# Nanobody variants against a Myxococcus DUF1902 protein

The target is a DUF1902 domain-containing protein from Myxococcus, and the sequence used here may be a single domain of it.

Target sequence: MSTPNRSSLVHLSLQRALLGAIPSRLRAVTVRFDDTKVHFEAFFDGAIRDEDRETMSEVETELIADFPDDHEISHELIRLDPPALIPKDRAWVYYRQES

Starting nanobody (VHH): EVQLLESGGGEVQPGGSLRLSCAASGFTFGDYAMSWYRQAPGKQREWVSYIRKSGRIRYAESVKGRFTISRDNAKNTLYLQMSSLRAEDTAVYYCAKYETEDISPDRYILKRVWGQGTLVTVKP

Predicted structure:
């Protein structure tokens, strides 16, 4: 069942999960969701390292704790080097300051 | 085989305290986030608290200031110290381990693995 504040819950939960988990190479985190699914994308400047995979899995673990058991939480790591633009057709949760 | 075994539940008066334990085996305990959930009769299972492998902790608003989660990685044990207990805290308490399952490169599903639960009853 949808809640009236689902967008706020998703954004706040992911923002909290990202605290202390943002390396300098992370350009952006975006999110898509429906009533039972939350999917976030992490965009990296340069090669994606094993430690990035582990850190984003820990972010996902923190995110899942805020949702009922009937939710699927997932993520994707994407290499997208500057000057390529972060897709604007998503909700942005984090965006690195870029020159 | 992953096993989680909760203990420490029982009957307690309002305002009382209990300490729950969750003995874990079958995995490298320190590598995983762990959490407590509870389920009152007739209600959905609800999240209570978690602790990341980094030690970062969060609590549900209804238990903040009354419950304390901790872990002892050397003993493979998760704890929940409960104080100032209220009738609304009556529930079966479960510990949970989070797992990731790779679907494809850079895509994961997160799952919970549950213990059997321990009953906490707060009597008026």
């Amino acid at each position: 069942m949808s809640t009236p504040n689902r967008s706020s819950l998703v954004h706040l939960s992911l923002q909290r999960a990202l605290l202390g988990a943002i390396p300098s190479r992370l350009r952006a985190v975006t999110v898509r969701f429906d009533d039972t699914k939350v999917h976030f994308e992490a965009f990296f400047d340069g090669a994606i390292r094993d430690e990035d995979r582990e850190t984003m899995s820990e972010v996902e673990t923190e995110l899942i704790a805020d949702f009922p058991d009937d939710h699927e939480i997932s993520h994707e790591l994407i290499r997208l080097d500057p000057p390529a633009l972060i897709p604007k057709d998503r909700a942005w949760v984090y965006y690195r300051q870029e020159s | 085989e992953v096993q989680l075994l909760e203990s420490g539940g029982g009957e307690v008066q309002p305002g009382g305290s209990l300490r729950l334990s969750c003995a874990a085996s079958g995995f490298t305990f320190g590598d995983y986030a762990m959490s407590w959930y509870r389920q009152a009769p007739g209600k959905q299972r609800e999240w209570v608290s978690y602790i990341r492998k980094s030690g970062r902790i969060r609590y549900a608003e209804s238990v903040k200031g009354r419950f304390t989660i901790s872990r002892d990685n050397a003993k493979n044990t998760l704890y929940l110290q409960m104080s100032s207990l209220r009738a609304e805290d009556t529930a079966v308490y479960y510990c949970a381990k989070y797992e990731t399952e790779d679907i494809s490169p850079d895509r994961y599903i997160l799952k919970r693995v549950w213990g059997q639960g321990t009953l906490v009853t707060v009597k008026p």

The site centres on a target helix running through Arg53 to Ala65, a loop around Asp69, and a strand from Glu72 to Leu77. Residues are numbered sequentially along each chain, not by an antibody scheme. All structures and outcomes here are computed predictions, and none has been measured.

## Y98L

With Y98L in place, the binder is predicted to bind the target far more tightly. The starting design cannot be placed reliably on the target, so Tyr98 has no contacts to compare. In the mutant, Leu98 of CDR3 rests against Ile64 on the target helix. A compact aliphatic side chain plausibly fits this hydrophobic spot better than a bulky phenol. The mutant becomes the current lead.

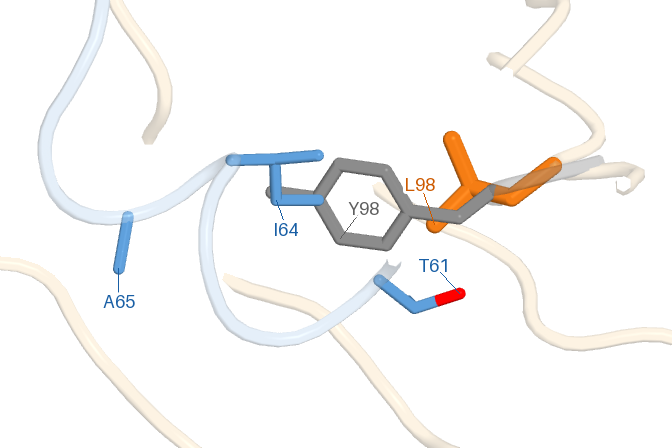
Y98L beside target Thr61, Ile64 and Ala65, with the old side chain in gray, the new one in orange and target residues in blue. Only one of the repeated predictions is pictured each time, with dashes for its possible hydrogen bonds; the description keeps to bonds found in a majority of the models.

## T100Y

The short version for T100Y: likely much worse binding. In CDR3, Thr100 hydrogen-bonds to target Ser57 and Glu60. Tyrosine gives up Glu60 and reaches target Arg53, His75 and Leu77, and the pose shifts. Binder Arg45 loses its salt bridge to target Asp69, while binder Tyr50 loses its hold on target Glu62 and Ile64. The ring seems to make room for itself by displacing the nanobody. Thr100 stays.

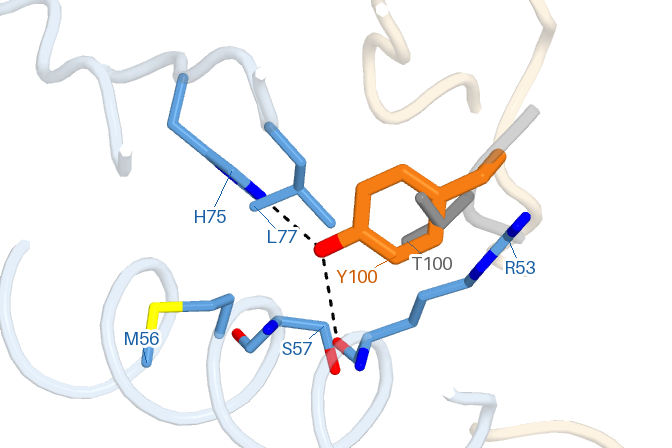
T100Y with target Arg53, Ser57, His75 and Leu77, the old binder overlaid on the new pose.

## S35Q

S35Q in the binder is expected to lower affinity sharply. Ser35 of CDR1 only grazes target Ile64, and with glutamine no dependable pose emerges. Crowding is a reasonable guess, though there are no new contacts to confirm it. The edit is dropped.

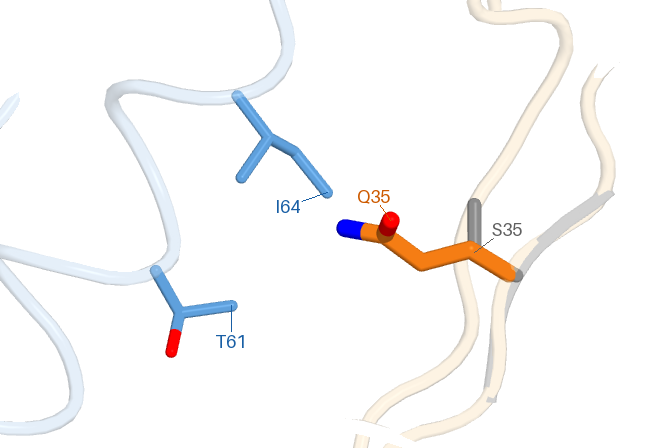
S35Q near target Thr61 and Ile64, the mutant overlaid on the earlier pose.

## Y108I

As for Y108I, the modelled binder ends up binding much worse. Tyr108 of CDR3 pairs its backbone with target His75 and lies against both His75 and Leu77. Isoleucine pairs with target Leu77 instead and contacts Ile48 and Arg53. The pose shifts, and the salt bridge from binder Arg45 to target Asp69 breaks, suggesting that CDR3 has slipped along the strand. Tyr108 is retained.

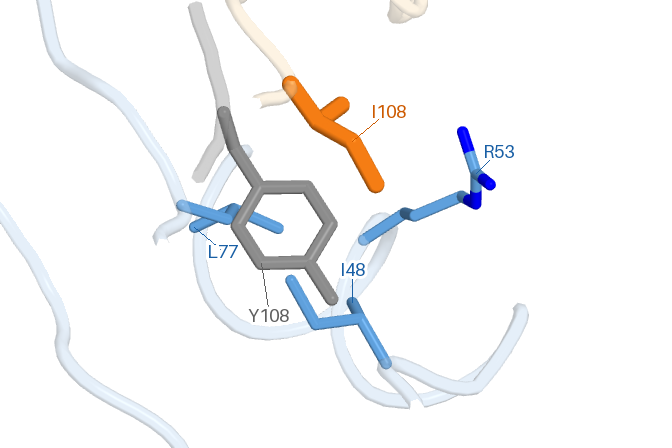
Y108I with target Ile48, Arg53 and Leu77, the old binder overlaid on the new pose.

## Y108P

The Y108P mutant is predicted to show far weaker binding than the current lead. Proline keeps the backbone bond and packing with target His75 but no longer covers Leu77. Binder Thr100 also loses its packing against target Ser57 and its hydrogen bond to Glu60. Backbone pairing alone appears insufficient here, and the edit is set aside.

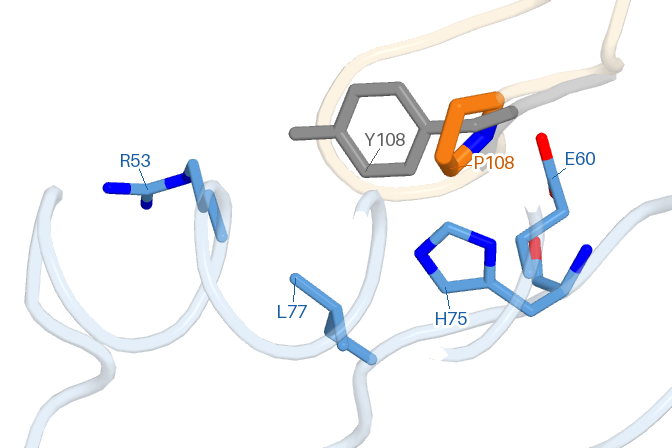
Y108P with target Arg53, Glu60, His75 and Leu77.

## R58Y

Once R58Y is introduced, the binder is predicted to hold the target far more loosely. Arg58 of CDR2 forms a salt bridge with target Glu62, despite lying near the positive target Arg16. The tyrosine mutant has no reliable placement. Lost charge or added ring bulk could be responsible, and the current lead is unchanged.

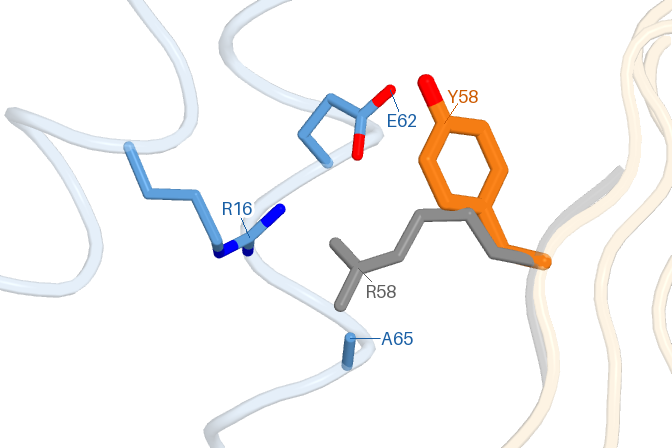
R58Y near target Arg16, Glu62 and Ala65, the mutant overlaid on the earlier pose.

## R58G

In short, R58G likely means much worse binding. Glycine gives up the salt bridge to target Glu62 and makes no lasting contact, while binder Leu98 comes away from target Ile64. Since both a large and a minimal replacement fare badly, arginine itself probably helps seat the binder. Arg58 stays.

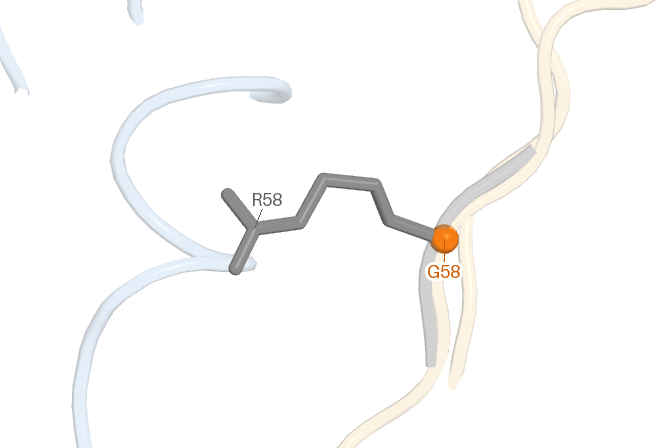
R58G with the old binder overlaid on the new pose and no target residue close enough to draw.

## T100S

T100S in the binder is expected to raise affinity for the target. Like threonine, Ser100 hydrogen-bonds to target Ser57 and Glu60 and sits against Ser57, so the contacts do not explain the gain. Taken with the tyrosine result, it suggests a tight space that suits a hydroxyl with little bulk. The current lead is now Y98L+T100S.

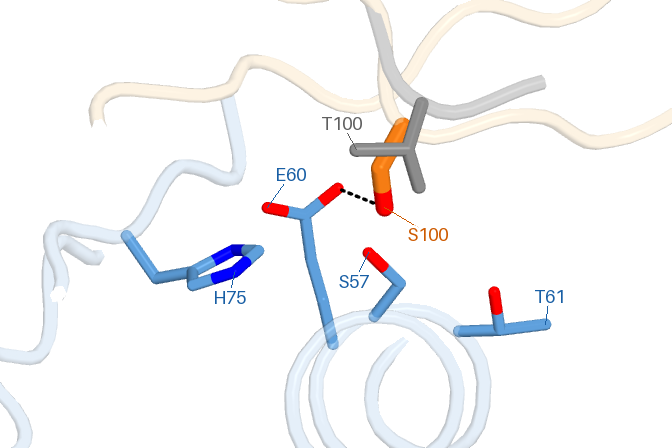
T100S with target Ser57, Glu60, Thr61 and His75.

## K53Y

As for K53Y, the binder ends up with worse predicted binding. Lys53 of CDR2 lies along target Glu54 and forms a salt bridge with it, whereas tyrosine hardly reaches that residue. Neighbouring binder Arg52 gains a hydrogen bond to target Thr61 but loses its salt bridge to Glu62. Poorer charge pairing with the acidic helix is the likely cost. Lys53 is kept.

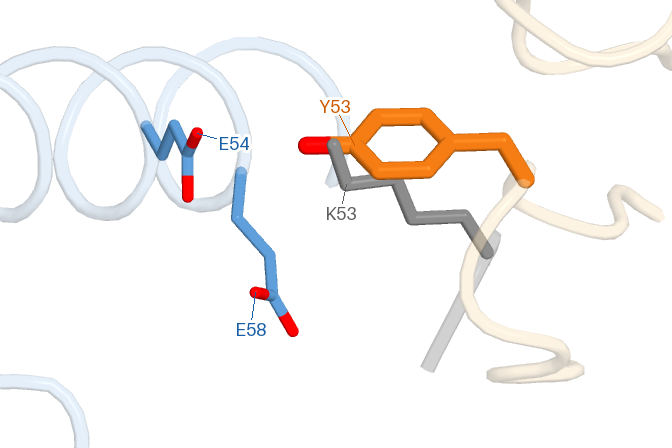
K53Y with target Glu54 and Glu58.

## R56W

The R56W mutant is expected to bind on par with the current lead. Arg56 of CDR2 makes a salt bridge to target Glu62, which tryptophan merely brushes. That bridge may be dispensable because other binder residues also engage the same glutamate. With no clear gain, the edit is not carried forward.

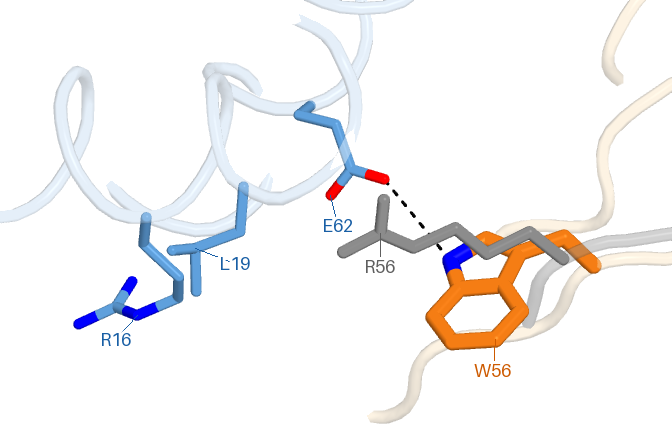
R56W with target Arg16, Leu19 and Glu62.

## L110Q

With L110Q in place, the binder is expected to bind far more loosely. Leu110 of CDR3 spans the target's helix and strand, touching Glu60, Ile64 and Ile73 while its backbone hydrogen-bonds to Glu60 and Ile73. Glutamine retains only the packing against Glu60, and binder Tyr50 also leaves target Ile64. A polar amide seems a poor match for the two isoleucines. Leu110 stays.

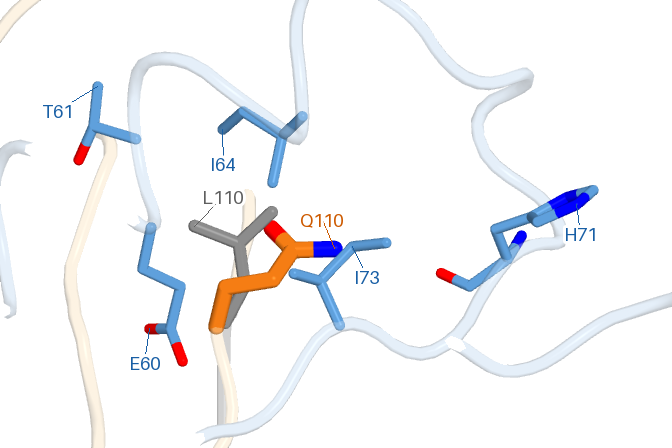
L110Q with target Glu60, Thr61, Ile64, His71 and Ile73.

## Y108T

The short version for Y108T: likely far worse binding. Threonine preserves the backbone pairing with target His75 and adds hydrogen bonds to Glu60 and His75, but loses Leu77. All three replacements suggest that tyrosine is valuable for covering target His75 and Leu77 together, which none of them does. The edit is dropped.

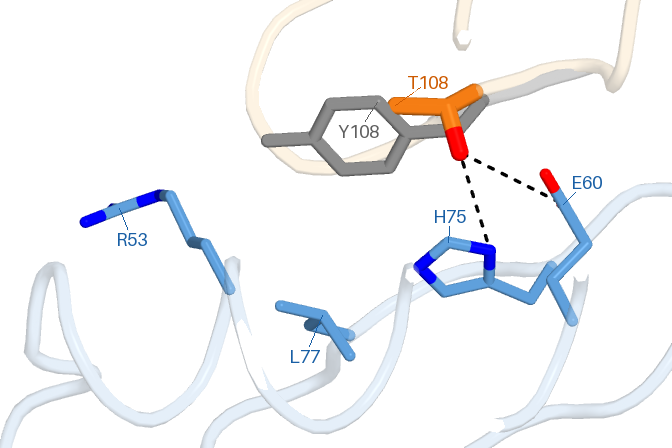
Y108T with target Arg53, Glu60, His75 and Leu77.

## R52L

R52L in the binder is expected to increase affinity. Arg52 of CDR2 forms salt bridges with target Glu58 and Glu62. Leucine forfeits both, yet still lies against those residues and adds Thr61. Target Glu58 now takes hydrogen bonds from the backbone of binder Lys53 and Ser54 and from the Ser54 side chain. A shorter residue may let the loop settle closer to the helix. The current lead becomes Y98L+T100S+R52L.

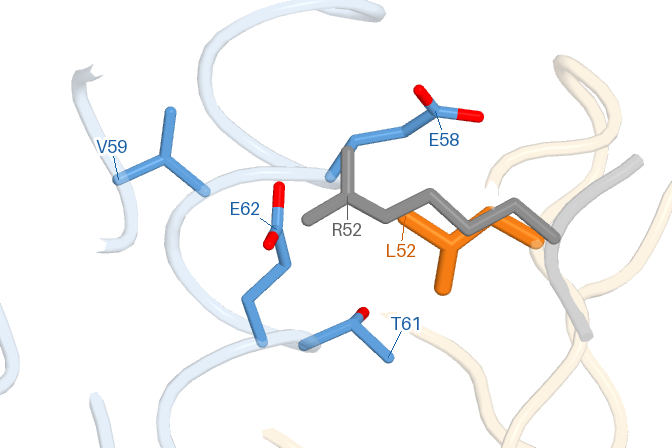
R52L with target Glu58, Val59, Thr61 and Glu62.

## L98F

As for L98F, the computed outcome is worse binding. Phenylalanine touches target Thr61 and Ile64 just as leucine does, but its neighbours rearrange. Binder Trp47 and Tyr50 lose target Ile64, and binder Ser100 loses its hydrogen bond to target Ser57. New contacts from binder Tyr50 and Arg112 apparently do not compensate. As with the starting tyrosine, the ring is probably too bulky, and Leu98 stays.

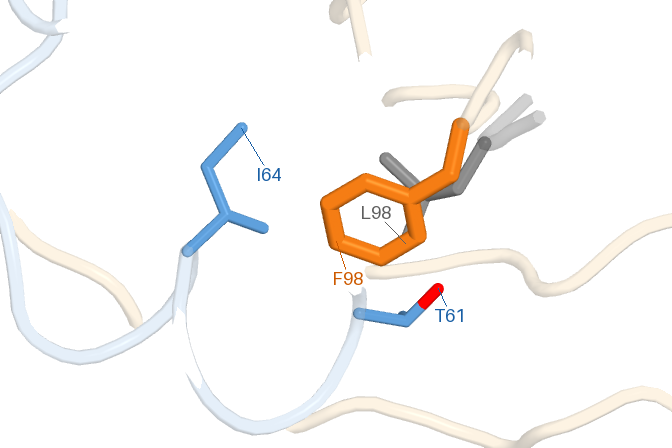
L98F with target Thr61 and Ile64.

## S35T

The S35T mutant is predicted to bind about as well as the current lead. The extra methyl turns a glancing contact with target Ile64 into real packing, and binder Tyr37 reaches target Asp69, but binder Leu110 loses Ile64. These changes may cancel. The position seems to have room for threonine though not glutamine, and Ser35 is retained.

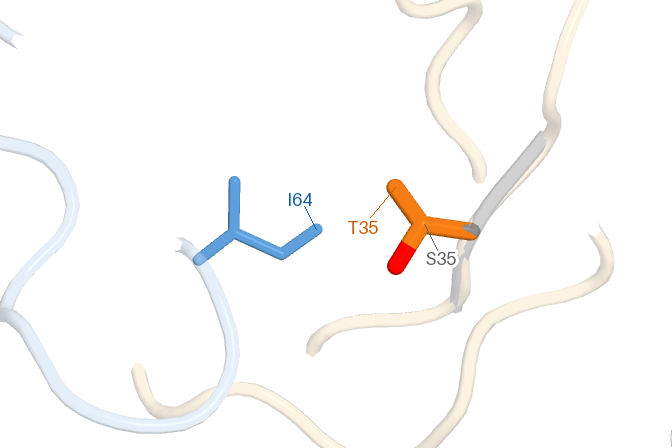
S35T with target Ile64.

## L52S

Once L52S is introduced, the binder is predicted to bind much as before. Serine gives up leucine's packing against target Glu58, Thr61 and Glu62, only skimming Glu58. Binder Tyr50 moves its hydrogen bond from target Glu62 to Thr61, and binder Tyr37 picks up target Ile64 and Asp69. The earlier gain here may therefore owe more to removing arginine than to adding a hydrophobic group. The current lead keeps Leu52.

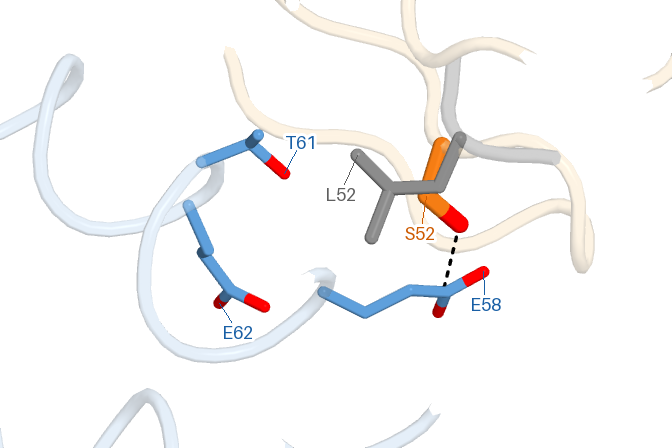
L52S with target Glu58, Thr61 and Glu62.

## I109K

The short version for I109K: likely no change. Ile109 of CDR3 lies against target Glu72 and Ser74, and lysine does the same without forming a salt bridge. Its aliphatic stem probably stands in for isoleucine. The edit is not taken up.

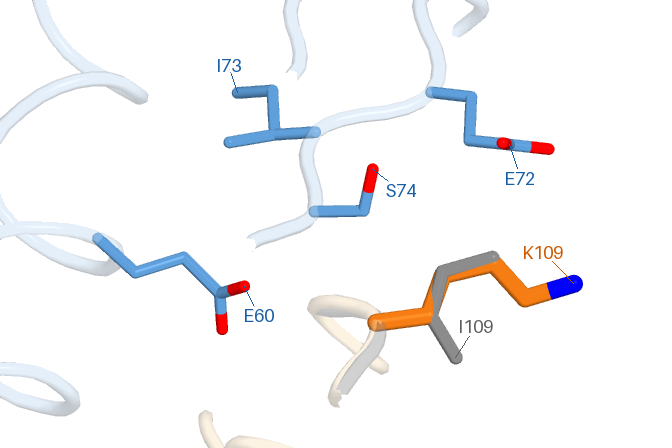
I109K with target Glu60, Glu72, Ile73 and Ser74.

## R112Y

R112Y in the binder is expected to reduce affinity greatly. Arg112 of CDR3 rests against Asp69 in the target loop, while the tyrosine mutant yields no trustworthy pose. A flexible, positive side chain may suit this acidic loop, although that contact alone hardly explains so large a loss. Arg112 stays.

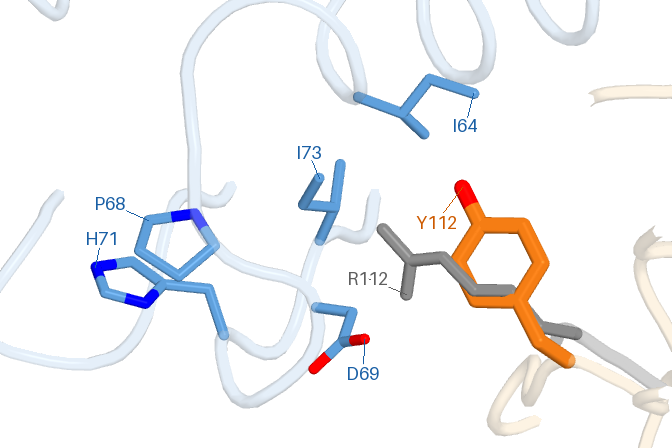
R112Y near target Ile64, Pro68, Asp69, His71 and Ile73, the mutant overlaid on the earlier pose.

## Y98L+T100S+R52L

The best design overall carries Y98L+T100S+R52L. It has a confidently modelled interface and is predicted to bind far better than the start.

Final sequence: EVQLLESGGGEVQPGGSLRLSCAASGFTFGDYAMSWYRQAPGKQREWVSYILKSGRIRYAESVKGRFTISRDNAKNTLYLQMSSLRAEDTAVYYCAKLESEDISPDRYILKRVWGQGTLVTVKP

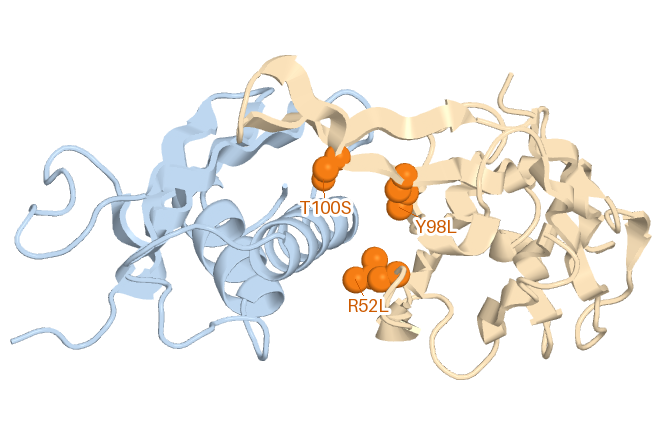
The whole complex, with the target in pale blue, the binder in pale orange and the side chains changed by Y98L+T100S+R52L as orange spheres.

## What this target wants from a binder

The predictions favor a hydrophobic centre around target Ile64, built from binder Leu98 and Leu110 with Trp47 and Tyr50 alongside. Leucine does better than an aromatic ring at binder position 98 and far better than glutamine at 110. Along the target strand, binder Asp106, Tyr108 and Leu110 pair their backbones with Leu77, His75 and Ile73, and position 108 appears to need a side chain broad enough to cover both His75 and Leu77. Binder position 100 does best with serine, a small hydroxyl partner for target Ser57 and Glu60.

Around this centre, the predictions favor positive charge at particular binder positions. Lys53 pairs with target Glu54, and Arg112 joins Arg45 at target Asp69. Binder Arg58 is also worth keeping, although in the final model it lies against target Arg16 and no longer bridges to Glu62. Not every salt bridge helps: binder position 52 prefers a shorter, uncharged residue, and position 56 tolerates tryptophan. Threonine at binder position 35 and lysine at 109 are also tolerated.

For predicted affinity, the binder changes to avoid are large side chains at 35 and 100, aromatic rings at 98, a polar residue at 110, loss of the ring at 108, and uncharged replacements at 53, 58 and 112.